# Nanobody substitutions against a DUF5753 domain

The target is a DUF5753 domain-containing protein from Thermomonosporaceae.

Target sequence: MLRIYSSQLIPALLQTPAYARALLFEGREPGIDAMVEARMARQQILTKESPADLWILLAETAMACLVGGRMVMREQLAKLLKVSELPNVMLRIVPNTAGANAGLDGPFKVIKVREGQVGYVEAPTGGRLVPEAAEVDGLLDRFDRIGAVALPVDSSRSLIKHLMEALT

Starting nanobody (the binder), numbered sequentially along its chain: EVQLQASGGGLVQPGGSLRLSCAASGISLRELVMSWYRQAPGKQREVVATIDVAGLTNYQDSVEGRFTISRDMAKNTVYLQMNSLKPEDTAVYFCNAENLVRSGAYYWGQGTQVTVSS

Predicted complex (target, then binder):
């Protein structure tokens, strides 16, 4: 089980190759193509036999930045719609109209591992692993509070489709 | 200054084993997704194994069951245990680190040669 709140970028598990390449900067450095391929290969956890469950809360603002330009972003939004149809994926959007909410403190993840649950808090100066159960419970609480202002699944898909059509 | 130093390559017979090491300095493995990549002559660099900050691993299909990625947080080092080596595993192996928070921040180590030949 993976819970992801993302506020500025499309989560790596949902990225297209073109979107991922644009994030890794322009250039012809050796290894960028391999890094993009590695990121795509990690997405197999969503579609393999016994796939991982993925619950995503995505801020509308993460879809506003034209990473790679209009066409790259349009294809990225199309992928979000496709992946959101998987039975193991829940994708809900936190709309701009939600105003002040618990997601404004920044993105985070909660990941189920062998020994329980582990949090990961993202920050501009670097991320931190959160192994303590009490602090992980705080992140789960925050995820639920953000979810309280997120659109339902069907409305979230409609918003993504609207944004995608605006990029034509 | 962040540096990744890979070592442990060499010449080995088919069916043999090697253990590669990648020591990180200037940054903690706690913040990084660590990967091993390889590049054979005339081919593109490809990912072999990845371990994320939570310890979850991913392997290329051709090496799954033969290679094991692991890390030692006290030594700030990631390892690749390579067993049952085949001639097609011959390549230069590189360690790579990606910052999980900044998807555009990454670091490459110098390559170490692995040659599997009788």
């Amino acid at each position: 089980m993976l819970r992801i709140y993302s506020s500025q970028l499309i989560p790596a598990l949902l990225q297209t190759p073109a979107y991922a390449r644009a994030l890794l900067f322009e250039g012809r450095e050796p290894g960028i193509d391999a890094m993009v391929e590695a990121r795509m290969a990690r997405q197999q956890i969503l579609t393999k036999e016994s796939p991982a469950d993925l619950w995503i809360l995505l801020a509308e603002t993460a879809m506003a930045c034209l990473v790679g330009g209009r066409m790259v972003m349009r294809e990225q939004l199309a992928k979000l719609l496709k992946v959101s149809e998987l039975p193991n994926v829940m994708l809900r959007i936190v709309p701009n109209t939600a105003g002040a909410n618990a997601g404004l403190d920044g993105p985070f993840k909660v990941i189920k591992v062998r020994e329980g649950q582990v949090g990961y808090v993202e920050a501009p100066t670097g991320g931190r692993l959160v192994p303590e159960a009490a602090e992980v419970d705080g992140l789960l609480d925050r995820f639920d509070r953000i979810g309280a202002v997120a659109l339902p699944v069907d409305s979230s898909r409609s918003l993504i489709k609207h944004l995608m059509e605006a990029l034509t | 200054e962040v540096q990744l130093q890979a070592s442990g390559g060499g010449l080995v017979q088919p069916g043999g084993s090697l253990r590669l090491s990648c020591a990180a300095s200037g940054i903690s493995l706690r913040e990084l997704v660590m990967s091993w990549y390889r590049q054979a002559p005339g081919k593109q660099r490809e990912v072999v194994a990845t371990i994320d900050v939570a310890g979850l691993t991913n392997y290329q299909d051709s090496v799954e069951g033969r290679f094991t990625i692991s890390r030692d947080m006290a030594k700030n080092t990631v390892y690749l245990q390579m067993n049952s080596l085949k001639p097609e595993d011959t390549a230069v192996y590189f360690c790579n680190a990606e910052n999980l928070v900044r998807s555009g921040a990454y670091y490459w180590g110098q390559g170490t040669q692995v040659t599997v030949s009788s």

Every structure here is a computational estimate, as is every gain, loss or neutral effect; none is measured.

## CDR3 and CDR2

Step 1. In the binder's CDR3, Gly104 grazes target Leu23, Leu24 and Phe25, while Tyr106 packs against Leu24, Glu29 and Met35 and hydrogen-bonds to Glu29. What happens with leucine in place of Gly104 and arginine in place of Tyr106?

Prediction: The variant ranks far lower than the starting design, which remains the baseline. No reliable pose emerges. Leucine may crowd the loop, or arginine may replace the aromatic packing poorly.

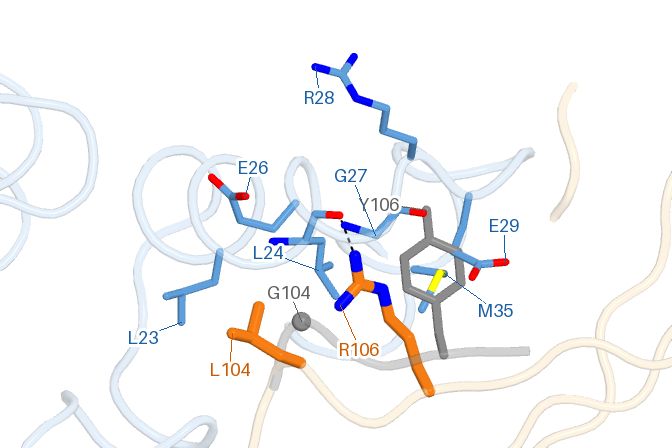
Binder substitutions Gly104 to leucine and Tyr106 to arginine near target Leu24, Glu29 and Met35, with old side chains gray, new ones orange and target residues blue. These views use one predicted model apiece and draw its polar contacts as dashes; the text goes by what most predictions agree on, which may be fewer bonds.

Step 2. Binder Glu98, also in CDR3, forms salt bridges with target Arg39 and Arg42. How does the design fare with glutamine in place of Glu98 and phenylalanine in place of Tyr106, the hydrogen-bond partner of target Glu29?

Prediction: Predicted binding is greatly reduced, and the pose is uncertain. Glutamine lacks the negative charge and phenylalanine lacks the hydroxyl, so either lost polar interaction could be responsible.

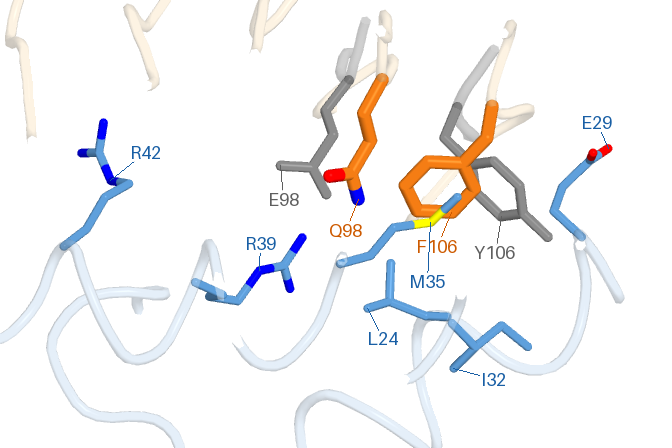
Glutamine at binder position 98 and phenylalanine at 106, with target Glu29, Met35, Arg39 and Arg42.

Step 3. In CDR2, binder Ala54 rests on Ile111 in a target strand. What follows from tyrosine in place of Ala54, together with tyrosine in place of the salt-bridging Glu98?

Prediction: The pair underperforms badly in silico and cannot be placed with confidence. The missing charge is again a suspect, although a large ring at position 54 might also fit poorly.

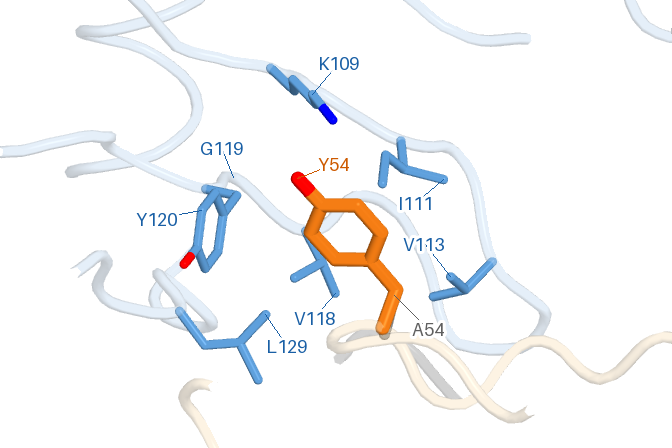
Tyrosine at binder position 54, overlaid on the baseline pose near target Ile111, Val113 and Tyr120.

Step 4. Binder Thr50 lightly touches target Arg42, and Asn58 brushes Ala41 and Arg42. What is the effect in CDR2 of valine in place of Thr50 and lysine in place of Asn58?

Prediction: Predicted affinity falls sharply, with no dependable pose. Lysine's positive charge may be unwelcome beside target Arg42, but the loss of the threonine hydroxyl could matter too.

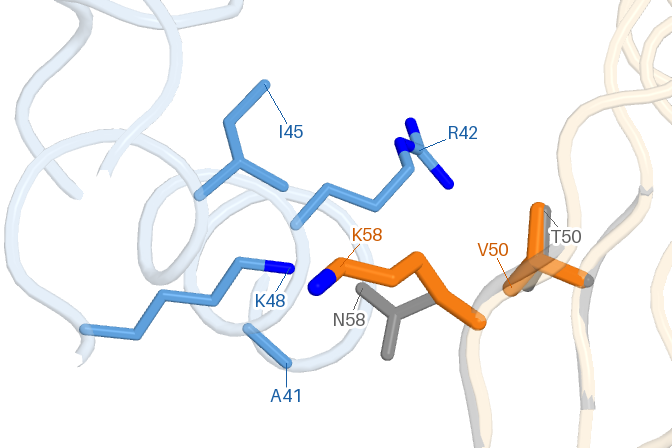
Valine at binder position 50 and lysine at 58, overlaid on the baseline pose near target Ala41, Arg42, Ile45 and Lys48.

Step 5. What about serine in place of binder Asn58 alone, at that same light contact with target Ala41 and Arg42?

Prediction: Predicted binding is essentially unchanged, and the baseline stays. Serine skims the same residues, suggesting that the asparagine amide contributes little.

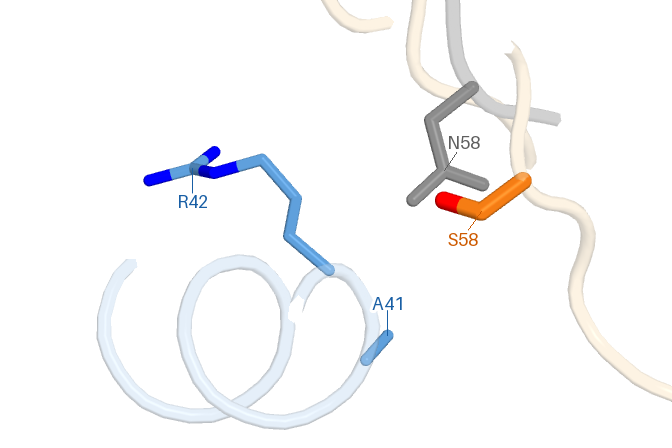
Serine at binder position 58, beside target Ala41 and Arg42.

Step 6. Binder Glu98 pairs with the target's arginines, and Tyr106 lies against Leu24, Glu29 and Met35. How does CDR3 respond to proline in place of Glu98 and isoleucine in place of Tyr106?

Prediction: This design ranks much lower and yields no trustworthy pose. It gives up both a charge and an aromatic ring, and proline may distort the backbone. These effects cannot be separated.

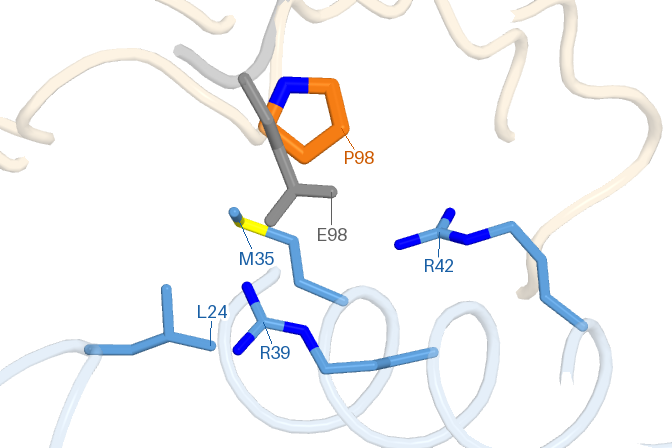
Proline at binder position 98, overlaid on the baseline pose near target Met35, Arg39 and Arg42.

Step 7. Binder Asn58 makes only glancing contact with Ala41 and Arg42 on a target helix. What does phenylalanine in place of Asn58 do?

Prediction: Predicted affinity rises, and this variant becomes the baseline. Phe58 packs against target Arg42 and Ile45. The ring probably covers nonpolar surface, including the arginine's hydrocarbon stem, that asparagine and serine are too short to use.

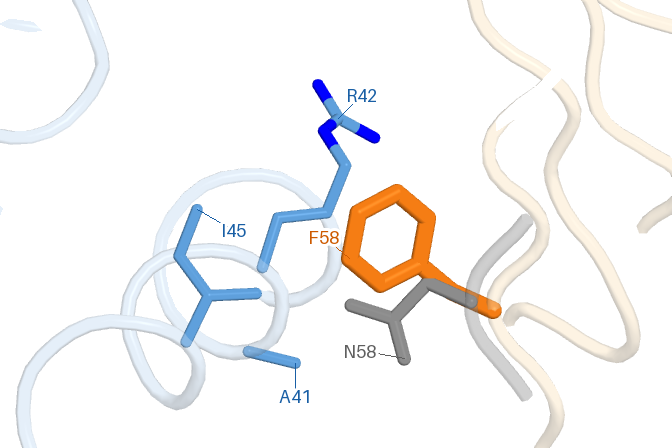
Phenylalanine at binder position 58, with target Ala41, Arg42 and Ile45.

Step 8. In the new baseline, binder Tyr106 packs against target Leu24, Ile32 and Met35. What happens with arginine in place of Tyr106 as the only substitution?

Prediction: The variant ranks far lower, without a credible pose. This time the loss belongs to position 106 alone. A flexible, charged side chain seems a poor replacement for a ring on this largely hydrophobic patch.

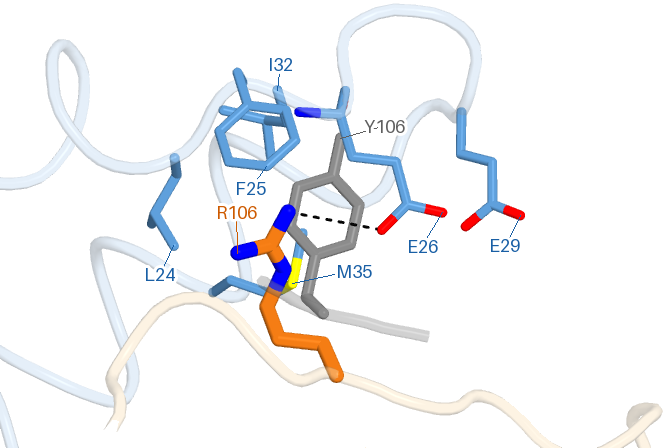
Arginine at binder position 106, near target Leu24, Glu29, Ile32 and Met35.

## Contacts around the target's strands

Step 9. Binder Val53, in CDR2, sits against target Tyr120. How does tyrosine in place of Val53 compare?

Prediction: It ranks about level with the baseline and is not kept. Tyr53 reaches target Ile111 and Leu129 as well as Tyr120, so there appears to be room for a ring, but the wider contact brings no clear benefit.

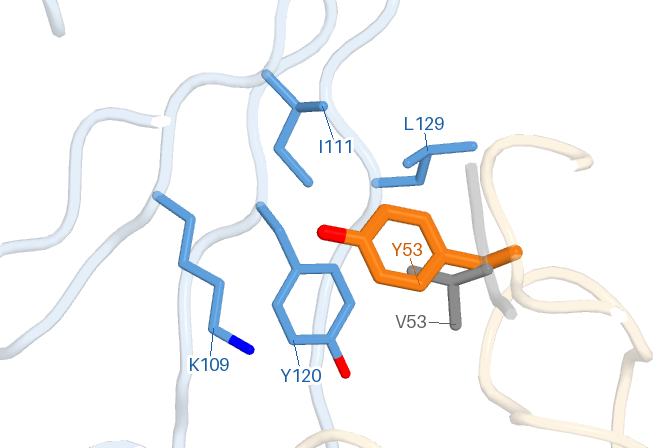
Tyrosine at binder position 53, with target Ile111, Tyr120 and Leu129.

Step 10. In CDR1, binder Arg30 just reaches target Tyr120 and Leu129. What comes of isoleucine in place of Arg30?

Prediction: Predicted binding is about the same, so the baseline holds. Ile30 packs against target Leu129. The arginine's charge appears dispensable, though this hydrophobic contact offers no evident gain.

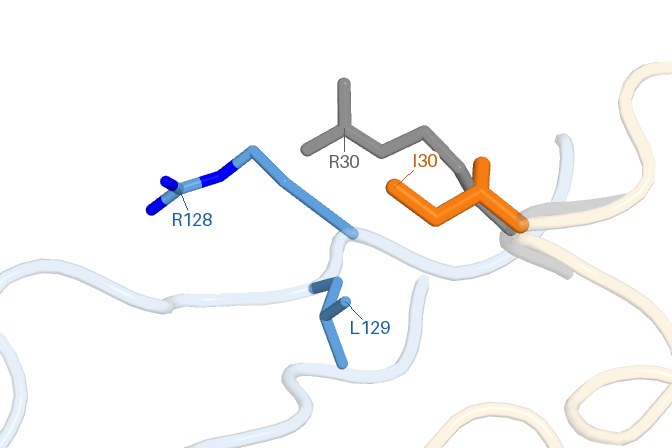
Isoleucine at binder position 30, beside target Arg128 and Leu129.

Step 11. Binder Val53 touches target Tyr120, while Val101 in CDR3 lies against Glu122, Ala123 and Gly126. What results from phenylalanine in place of each valine?

Prediction: The pair performs much like the baseline in silico and is set aside. Phe53 meets target Ile111, Tyr120 and Leu129, and Phe101 meets Tyr120, Glu122 and Gly127. Binder Tyr37 loses its contact with target Ala38. The rings may simply trade some contacts for others.

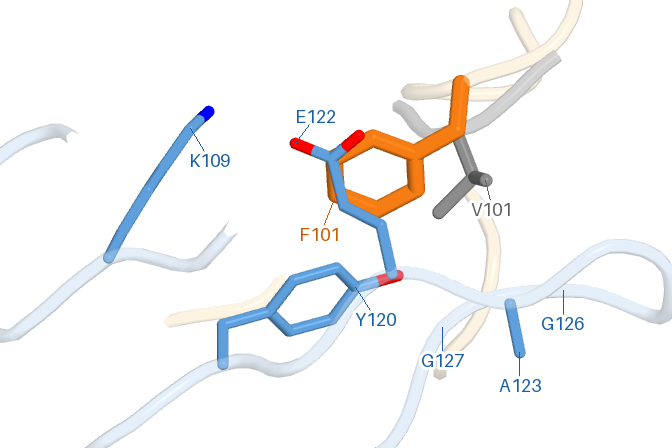
Phenylalanine at binder position 101, near target Tyr120, Glu122, Ala123 and Gly127.

Step 12. Binder Ala54 contacts target Ile111, while nearby Leu56 has no lasting contact with the target. What happens with isoleucine in place of Ala54 and asparagine in place of Leu56?

Prediction: The variant outperforms the baseline in silico, and both substitutions carry forward. Ile54 packs against target Leu2 and Ile111, while Asn56 lies against Ile45 and hydrogen-bonds to Lys48.

The pose also shifts. Binder Arg30 gains a backbone hydrogen bond to target Tyr120, binder Val33 meets Arg42, and binder Val47 meets Glu37. Contacts from binder Tyr37 to target Ala38 and from binder Asn96 to target Met35 disappear. Fuller hydrophobic packing and a polar partner for the lysine plausibly help, but neither substitution can be credited alone.

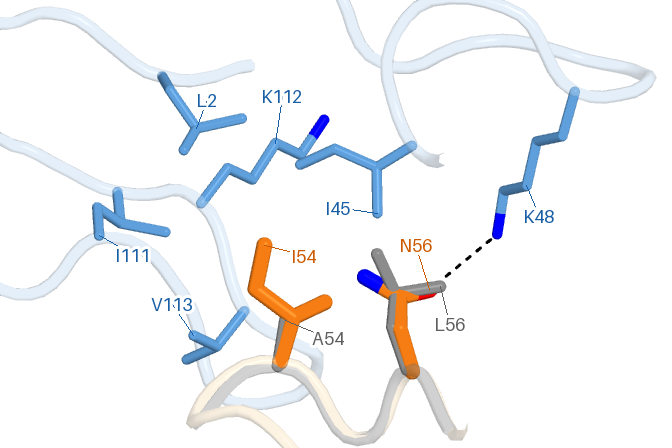
Isoleucine at binder position 54 and asparagine at 56, with old and new binders overlaid near target Leu2, Ile45, Lys48 and Ile111.

## CDR1 and CDR3

Step 13. Binder Val33, in CDR1, now packs against target Arg42. What is the effect of phenylalanine in place of Val33?

Prediction: Predicted affinity falls steeply, and no convincing pose is found. The ring may be too bulky for this spot, where it could disturb target Arg42, a salt-bridge partner of binder Glu98.

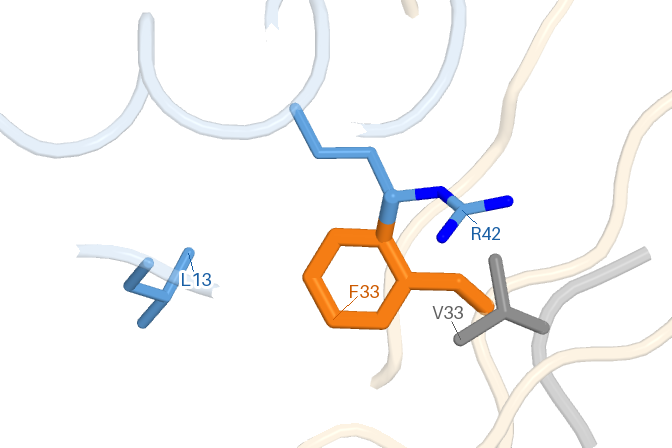
Phenylalanine at binder position 33, near target Leu13 and Arg42.

Step 14. Binder Leu100 rests on target Tyr120, and Ser103 shares a backbone-to-backbone hydrogen bond with target Ala123. How does CDR3 fare with isoleucine in place of Leu100 and alanine in place of Ser103?

Prediction: The ranking hardly moves, and neither substitution is kept. Ile100 still packs against Tyr120, Ala103 only brushes Ala123, and binder Val101 loses contact with target Val121. The hydrogen bond at position 103 therefore seems inessential.

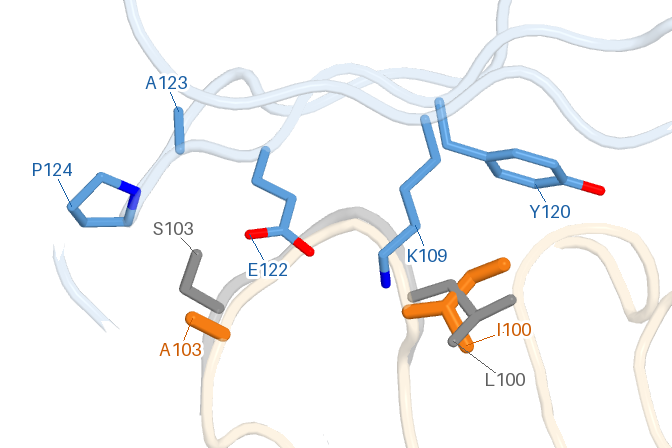
Isoleucine at binder position 100 and alanine at 103, with target Tyr120, Glu122 and Ala123.

Step 15. Binder Ser35, in CDR1, makes no persistent target contact, while Tyr106 packs against target Leu24 and Met35 and hydrogen-bonds to Glu29. What follows from arginine in place of Ser35 and phenylalanine in place of Tyr106?

Prediction: Predicted binding is strongly reduced, leaving the pose unresolved. Arginine may add unwelcome bulk and charge, or the tyrosine hydroxyl may be missed. Phenylalanine here also comes with a second substitution, as in step 2, so the hydroxyl's importance is unproven.

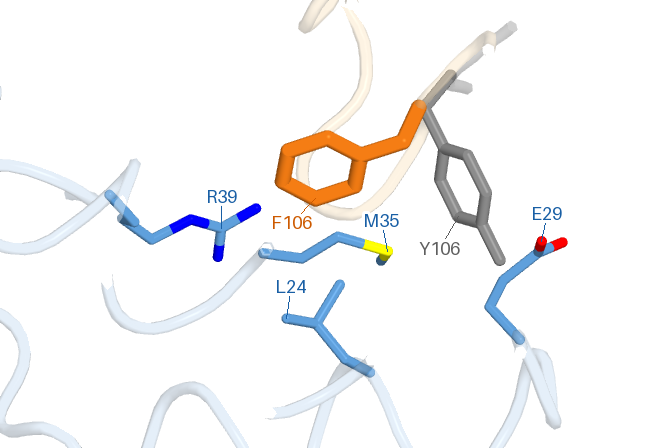
Phenylalanine at binder position 106, with target Leu24, Glu29, Met35 and Arg39.

Step 16. Binder Arg30 packs against target Leu129 and makes a backbone hydrogen bond to Tyr120, while Ala105 in CDR3 has no stable target contact. What happens with leucine in place of Arg30 and valine in place of Ala105?

Prediction: The variant ranks higher and becomes the baseline. Leu30 keeps the arginine's contacts, and Val105 still makes no steady contact. Elsewhere, binder Val53 meets target Ile111, binder Tyr106 hydrogen-bonds to Arg39, and binder Trp108 meets Pro30. Binder Glu98 loses its packing against Met35, and Ser103 loses its bond to Ala123. Contacts at the substituted positions do not explain the gain; an indirect adjustment of the loops is possible.

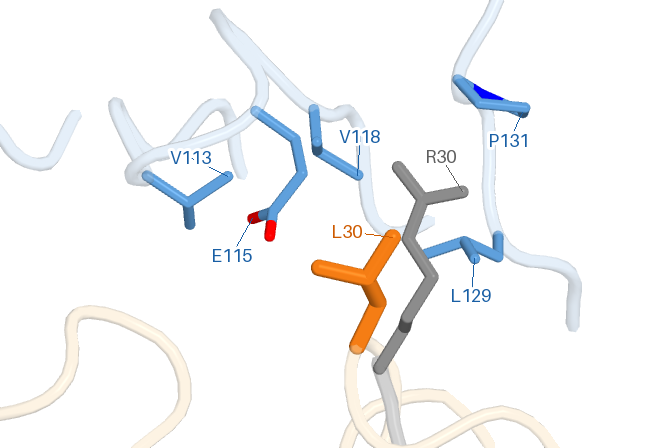
Leucine at binder position 30, near target Val113, Val118 and Leu129.

## The whole interface

The design from step 16 is the best overall, ranking far higher than the start with a confidently predicted interface. It carries Leu30, Ile54, Asn56, Phe58 and Val105.

Final sequence: EVQLQASGGGLVQPGGSLRLSCAASGISLLELVMSWYRQAPGKQREVVATIDVIGNTFYQDSVEGRFTISRDMAKNTVYLQMNSLKPEDTAVYFCNAENLVRSGVYYWGQGTQVTVSS

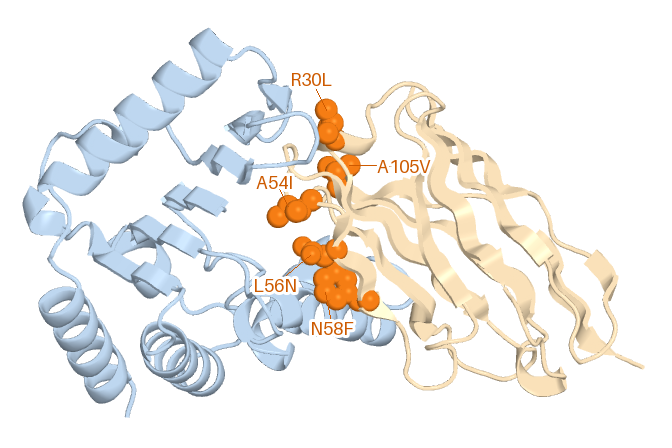
The final complex, with the target pale blue, the binder pale orange and side chains that differ from the start as orange spheres.

Along the target's helices, the predictions favor an acidic residue at binder position 98, facing Arg39 and Arg42, although Glu98 is never substituted alone. They favor tyrosine at 106 against target Leu24, Glu29 and Met35, an aromatic ring at 58 over Arg42 and Ile45, and compact valine at 33. Binder framework residues Tyr37, Val47 and Trp108 add packing around target Ala34, Met35 and Ala38.

On the strands, the modelled interface favors aliphatic side chains: binder Ile54 against Leu2 and Ile111, Leu30 against Leu129, and Leu100 and Val101 against Tyr120. Polar Asn56 suits nearby target Lys48. The support for Leu30, Ile54, Asn56 and Val105 comes only from paired substitutions.

The clearest choices to avoid are arginine at binder position 106 and phenylalanine at 33, each of which greatly reduces predicted binding by itself. Paired substitutions also counsel against removing the charge at 98 or adding positive charge at 35 or 58. Larger rings at 53 and 101 are tolerated but bring no predicted advantage.